The binder covered a surface built mostly from loops and a short stretch of helix, with arginines on one side and a hydrophobic patch on the other. The target was a bacterial L,D-TPase catalytic domain-containing protein, and the binder a 93-residue minibinder.

Target sequence: MYKVLLIGFLVCQLAMADEQFLADSVLVDKSERKLYLLREGIKYREYSIALGPRPRGHKLHAGDERTPEGRYILDFKTEKSDFYKAIHISYPNEQDIKRASDIGAAPGGSIMIHGMPNNTTLPPELVQMFNWTDGCIAVTDQDMDEIWSAIKPGTPIDIRP

Starting binder: SLKKELKKLIKELEDLLDEFEEEFGDDPDIVNPPFQPDSIKFTKKFLKKVRKKLDNGEADEEYMEQFIEPVKELIEKAKRAIAEQAAHRRRRQ

Predicted structure:
Amino acid sequence: MYKVLLIGFLVCQLAMADEQFLADSVLVDKSERKLYLLREGIKYREYSIALGPRPRGHKLHAGDERTPEGRYILDFKTEKSDFYKAIHISYPNEQDIKRASDIGAAPGGSIMIHGMPNNTTLPPELVQMFNWTDGCIAVTDQDMDEIWSAIKPGTPIDIRP
Amino acid sequence: SLKKELKKLIKELEDLLDEFEEEFGDDPDIVNPPFQPDSIKFTKKFLKKVRKKLDNGEADEEYMEQFIEPVKELIEKAKRAIAEQAAHRRRRQ
Repeated sequence: MYKVLLIGFLVCQLAMADEQFLADSVLVDKSERKLYLLREGIKYREYSIALGPRPRGHKLHAGDERTPEGRYILDFKTEKSDFYKAIHISYPNEQDIKRASDIGAAPGGSIMIHGMPNNTTLPPELVQMFNWTDGCIAVTDQDMDEIWSAIKPGTPIDIRP
Repeated sequence: SLKKELKKLIKELEDLLDEFEEEFGDDPDIVNPPFQPDSIKFTKKFLKKVRKKLDNGEADEEYMEQFIEPVKELIEKAKRAIAEQAAHRRRRQ
């Protein structure tokens, strides 16, 4: 009885560990410069990120060097990237397009979570030191591999101030 | 002014990165990862982009403000890295 219960408990934990690695949502906190993987509302992984060089405020138009804020979808993944691997964020949405149109501007696009420039290796502390992207969310290549493995297309992302 | 301060800090950092490359650019064993050749190349390229925006009047206060403390921090790291790399090289001789 005791040995059977112990074996059953271990098997259950291994199955839960495999499922718990997959994220059901992503949270980006721009003020902390962190990206979190969530499962059932629980943050189980955190990564340091770089943003665009205007890190405060929602993206209003192409070229403003801001990272979007709000709720989006991580809708596709690609290895065809100048920045290692990339996961597309569904910016602009209908509200973003209208907002940009109201000021006579294009909303921009191609906002990604991505790794480092190809053929470049940066230490984690340097990645976070400067907000050096054009509005994308950058991580180390090692962190990008973890995020890549954890995210299925269609996963929601919430990008907060 | 914030523009004048940032230009001064960028120049100081560029000079320290140049010093590190001149003294240790051929050292196969760089102990501080931010000062490995690829990291210095990235940092210099980014600082050149920032300097260009400053020179062209394309940087407002929001843009400049977010670089002040990071550049100061990297200056201090560079000073320590020069000393540490020199000490590391002496221990290998």

All structures were modelled, and every outcome came from comparing computed interfaces, with nothing measured. Each step altered the binder and was judged against the best design up to that point, called the reference.

## Step 1: positions 46 and 77

Together, p.Phe46Ile and p.Lys77Leu left predicted binding about unchanged. In the binder's second helix, Ile46 lay against target Phe130 and Trp132, as the phenylalanine had. In the third helix, Leu77 only grazed target Met129, on which the longer lysine had rested. Neither substitution was kept.

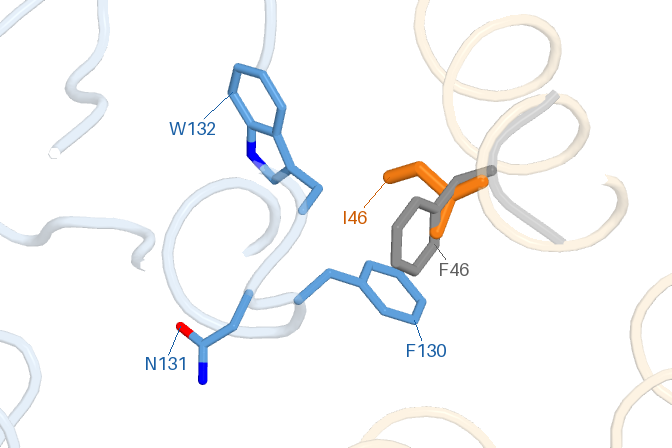
The p.Phe46Ile substitution beside target Phe130, Asn131 and Trp132, with the old side chain gray, the new one orange and target residues blue. Here and below, any dashes link polar atoms that lie close in one sampled model; the text goes by what most predictions agree on, which may be fewer bonds.

## Step 2: position 66

The p.Gln66Arg variant scored far below the reference and was dropped. Binder Gln66, in the third helix, had leaned on target Pro53 and hydrogen-bonded to its backbone. The variant had no reliable bound model, but a longer, positive side chain may have been unwelcome so near target Arg54.

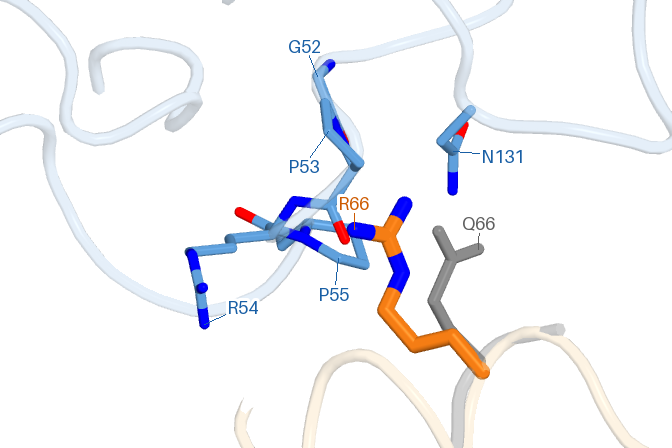
The p.Gln66Arg variant laid onto the earlier pose, with target Gly52, Pro53, Arg54, Pro55 and Asn131.

## Step 3: positions 33 and 38

Combining p.Pro33Val with p.Asp38Tyr was predicted to weaken binding. Pro33, in a binder loop, had sat against target Pro123, while Asp38 in the second helix had brushed target Asn119 and Thr121. The variant could not be placed confidently, so lost loop rigidity and added bulk both remained possible causes. The reference stood.

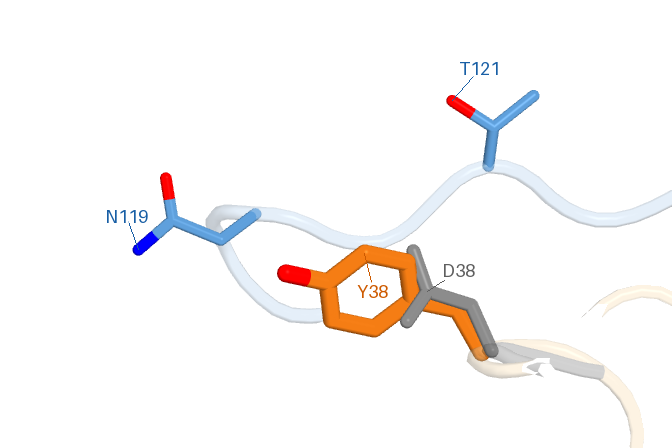
The p.Asp38Tyr substitution near target Asn119 and Thr121.

## Step 4: position 74

With p.Leu74Phe, the design scored level with the reference, which was retained. Leu74, in the binder's third helix, had touched target Met129 and Phe130, whereas the phenylalanine met Leu126 and Met129. The larger ring seemed merely to exchange one hydrophobic partner for another.

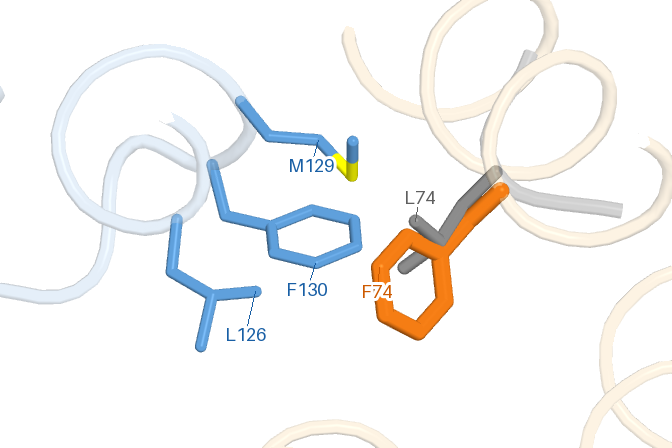
The p.Leu74Phe substitution with target Leu126, Met129 and Phe130.

## Step 5: positions 62 and 66

A large loss of predicted binding followed p.Glu62Gly and p.Gln66Ile, and both were discarded. Binder Glu62 had formed a salt bridge with target Arg66, and binder Gln66 a hydrogen bond to the backbone of target Pro53. Neither new side chain could make such bonds, and glycine may also have loosened the third helix. With no dependable model of the complex, these causes could not be separated.

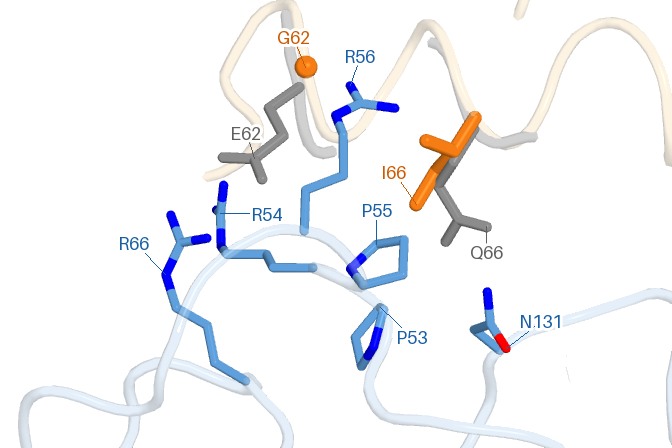
The p.Gln66Ile and p.Glu62Gly variant laid onto the earlier pose, with target Pro53, Arg54, Pro55, Arg56, Arg66 and Asn131.

## Step 6: positions 53 and 73

The pair p.Lys53Arg and p.Glu73Gln made no clear difference to predicted binding and was not adopted. Binder Arg53, in the second helix, preserved the lysine's salt bridge to target Glu65 but lay near the like charge of target Arg54. In the third helix, Gln73 only skimmed target Met129, against which the glutamate had packed.

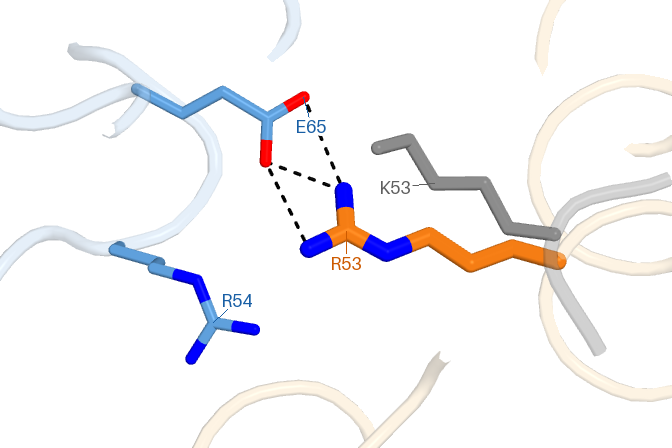
The p.Lys53Arg substitution with target Arg54 and Glu65.

## Step 7: position 46

On its own, p.Phe46Leu was predicted to strengthen binding, and it entered the reference. Leucine kept the contacts with target Phe130 and Trp132. Elsewhere, binder Glu62 settled against target Arg54, while binder Gln66 lost its packing and hydrogen bond at target Pro53.

The smaller side chain may have let the binder reseat slightly. Isoleucine had brought no gain in step 1, perhaps because its branching suits a helix less well, or because of the accompanying substitution.

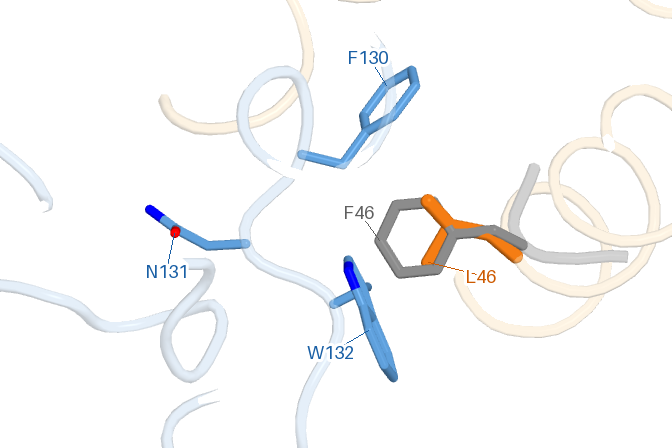
The p.Phe46Leu substitution with target Phe130, Asn131 and Trp132.

## Step 8: positions 53 and 66

The variant carrying p.Lys53Arg and p.Gln66Trp scored below the reference and was set aside. Binder Arg53 had the same charged neighbours as the lysine, Trp66 lay on target Pro55 as the glutamine now did, and binder Glu73 gained contact with target Met129. These contacts did not explain the loss. Since the arginine had appeared harmless in step 6, the bulky tryptophan was the likelier, though unproven, cause.

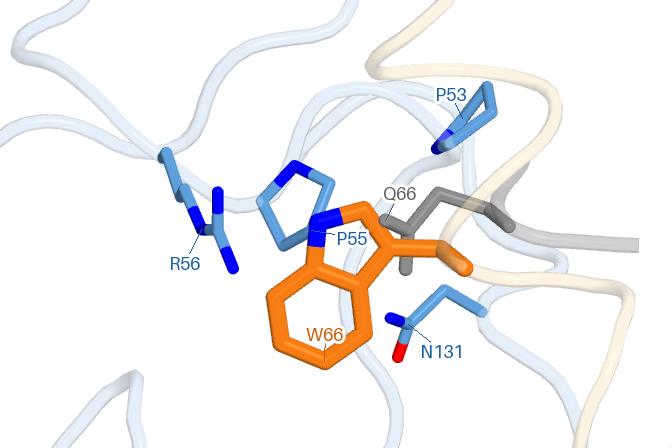
The p.Gln66Trp substitution with target Pro53, Pro55, Arg56 and Asn131.

## Step 9: position 34

Predicted binding strengthened with p.Pro34Val, which was carried forward. The proline, in a binder loop, had pressed on target Pro123 and Glu125, whereas valine only lightly touched these and Leu126. Binder Lys53 no longer lay close to target Arg54, although binder Glu73 approached the like charge of target Glu125. Removing the proline may have freed the loop to settle differently, but the contacts offered no clear explanation.

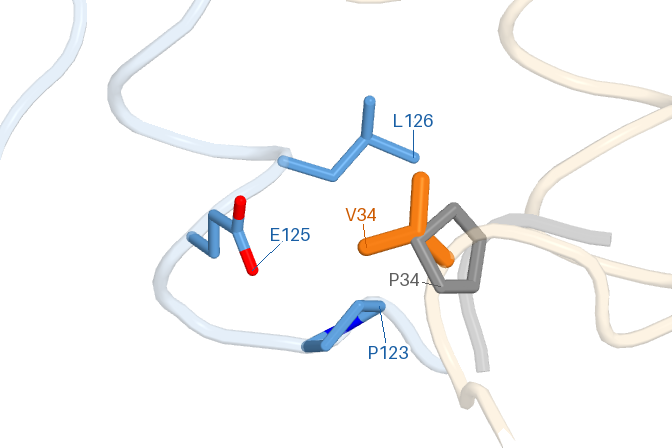
The p.Pro34Val substitution with target Pro123, Glu125 and Leu126.

## Step 10: position 67

Introducing p.Phe67Trp was predicted to weaken binding, so phenylalanine stayed. From the binder's third helix, Phe67 had reached both target Pro53 and Phe130, linking the arginine-bearing loop to the hydrophobic patch. Tryptophan kept only the Phe130 contact, suggesting that its larger ring fitted this gap less well.

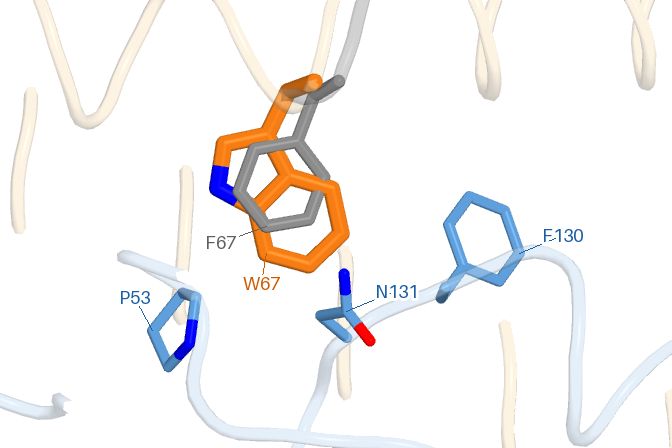
The p.Phe67Trp substitution with target Pro53, Phe130 and Asn131.

## Step 11: position 73

The p.Glu73Leu design scored about the same as the reference and was not kept. Leucine removed the binder's negative charge near target Glu125 but made only glancing contact with target Met129. That repulsion had probably cost little, as is common at the exposed rim of an interface.

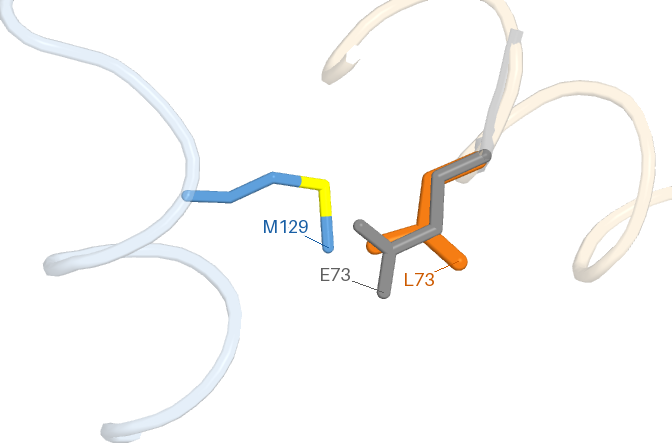
The p.Glu73Leu substitution beside target Met129.

## Step 12: positions 45 and 74

With p.Lys45Asn and p.Leu74Ala, the design scored above the reference and replaced it. Binder position 45, in the second helix, had no consistent target contact before or after, and Ala74 largely gave up the leucine's hold on target Met129 and Phe130. Binder Val34 came against target Glu125, binder Glu73 was no longer close to that charge, and binder Asp38 lost a hydrogen bond to the backbone of target Thr121. A smaller residue at 74 may have eased the fit, but neither substitution was tested alone.

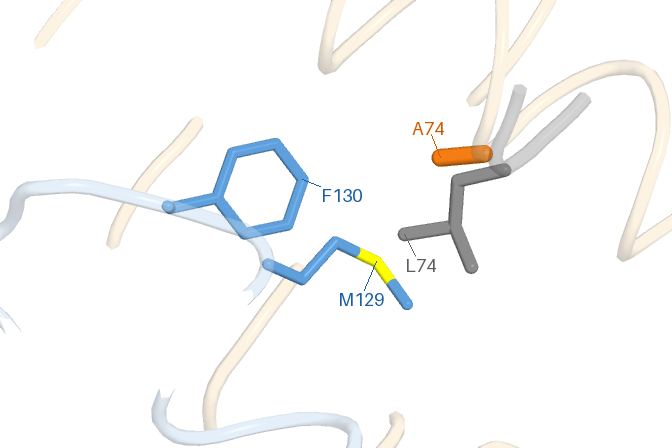
The p.Leu74Ala substitution with target Met129 and Phe130.

## Step 13: positions 39 and 62

The substitutions p.Ser39Phe and p.Glu62Gln were together predicted to strengthen binding, and both were kept. Ser39, in the binder's second helix, had hardly reached the hydrophobic patch, while Phe39 nestled against target Leu122, Pro123, Leu126 and Val127. Gln62 gave up the salt bridge to target Arg66, stayed on Arg54, and added packing and a backbone hydrogen bond at Arg56.

Binder Pro33 also reached target Leu126, and binder Asp38 met target Thr120 and regained its bond to Thr121. Binder Val34 left target Glu125, and binder Phe42 left target Pro117 and Leu126. Burying the new ring plausibly helped, though this comparison could not divide the credit.

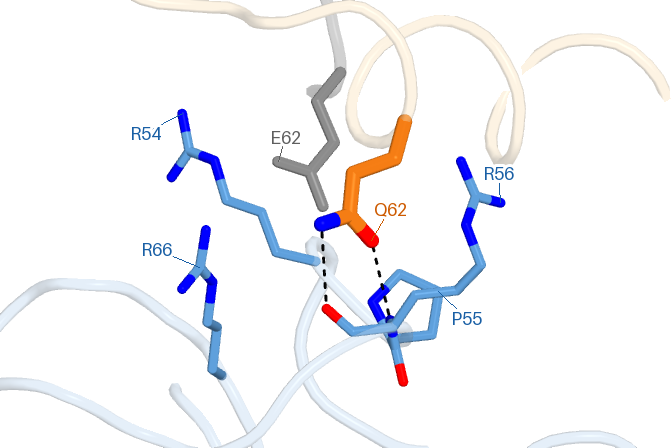
The p.Glu62Gln substitution with target Arg54, Pro55, Arg56 and Arg66.

## Step 14: position 62

The reversion p.Gln62Glu scored below the reference, so glutamine remained. Glutamate restored the salt bridge to target Arg66, touched Pro55 and kept the glutamine's contacts with Arg54 and Arg56, but binder Asp60 stopped packing against target Arg54. This isolated a predicted preference for glutamine in this background. The cost of shedding water from a charged group may have outweighed the salt bridge.

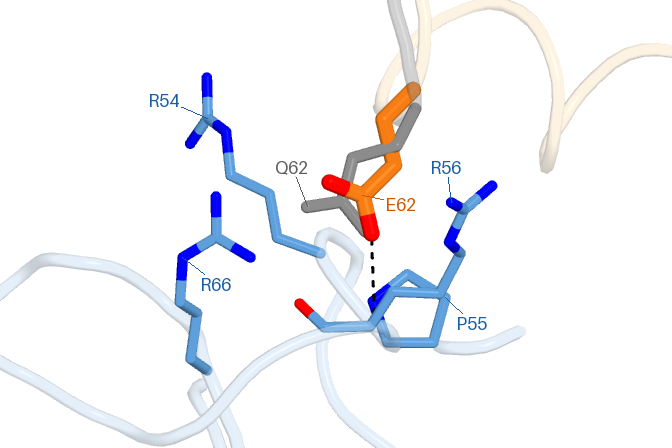
The p.Gln62Glu substitution with target Arg54, Pro55, Arg56 and Arg66.

## Step 15: positions 63 and 70

Pairing p.Tyr63Lys with p.Pro70Trp was predicted to weaken binding greatly, and the pair was rejected. In the binder's third helix, Tyr63 had lain on target Pro53 and Arg54, and Pro70 on target Phe130. No trustworthy pose emerged. Lysine may have been repelled by the arginine, tryptophan may have been too large, or both.

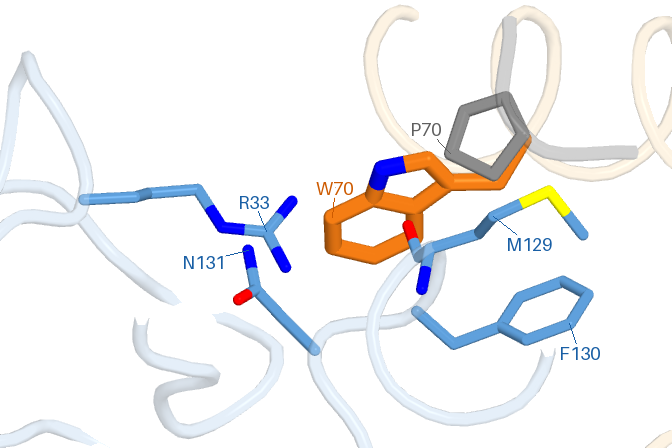
The p.Pro70Trp substitution, with the variant laid onto the earlier pose, beside target Arg33, Met129, Phe130 and Asn131.

## Step 16: positions 39 and 67

The design with p.Phe39Leu and p.Phe67Leu scored far below the reference and was not kept. Binder Phe39 had covered target Leu122, Pro123, Leu126 and Val127, and binder Phe67 had rested on target Pro53. The variant's placement was uncertain. Leucine may have been too small to replace one or both rings, but their separate effects were unresolved.

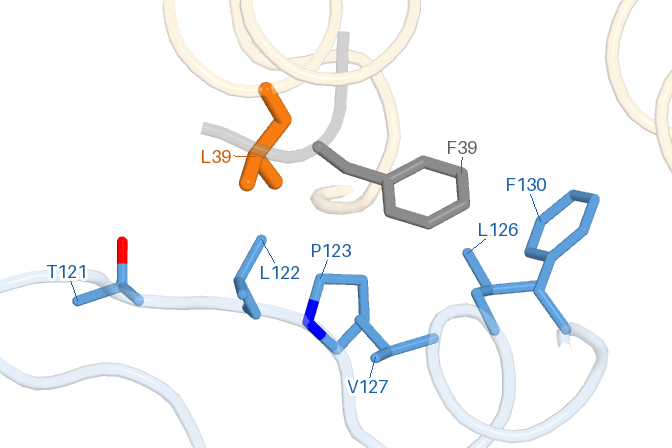
The p.Phe39Leu substitution, with the variant laid onto the earlier pose, beside target Thr121, Leu122, Pro123, Leu126, Val127 and Phe130.

## The resulting design

The best design came from step 13 and carried p.Pro34Val, p.Ser39Phe, p.Lys45Asn, p.Phe46Leu, p.Glu62Gln and p.Leu74Ala. It scored far above the starting binder, and its interface was modelled with confidence.

Final binder: SLKKELKKLIKELEDLLDEFEEEFGDDPDIVNPVFQPDFIKFTKNLLKKVRKKLDNGEADEQYMEQFIEPVKEAIEKAKRAIAEQAAHRRRRQ

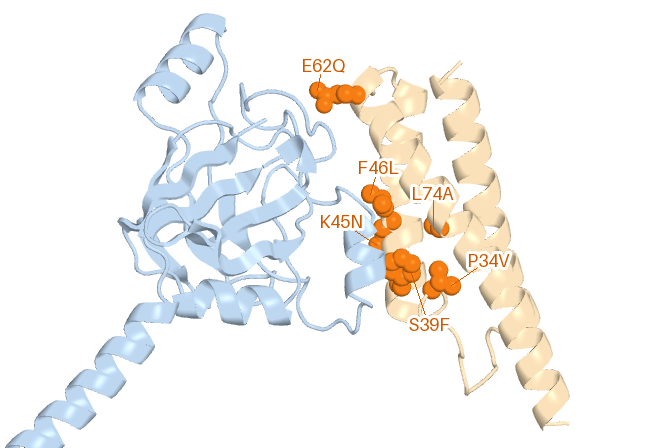
The final complex, with the target pale blue, the binder pale orange and side chains that differ from the start as orange spheres.

## What the predictions favored

On the target's hydrophobic patch, the predictions favored nonpolar side chains of well-matched size. Binder Phe39 and Phe42 covered the area around target Leu122 and Val127, with Phe42 also reaching Trp132, while binder Leu46 and Pro70 met target Phe130. Leucine was preferred to phenylalanine at binder position 46, valine to proline at 34, and position 74 needed no large side chain.

Along the target loop from Pro53 to Arg56, the favored design used aromatic Tyr63 and Phe67 together with neutral, polar Gln62 and Gln66, the last hydrogen-bonding to target Asn131. Salt bridges joined binder Asp60 to target Arg54, binder Glu65 to target Arg56, and binder Lys53 to target Glu65.

The clearest things to avoid, by these predictions, were arginine at binder position 66, tryptophan at 67 and glutamate in place of Gln62. Every replacement of Gln66 scored lower, alone or in a pair, as did the joint replacements of Pro33 and Asp38, Tyr63 and Pro70, and Phe39 and Phe67. Neither extra bulk nor an extra salt bridge reliably improved predicted binding.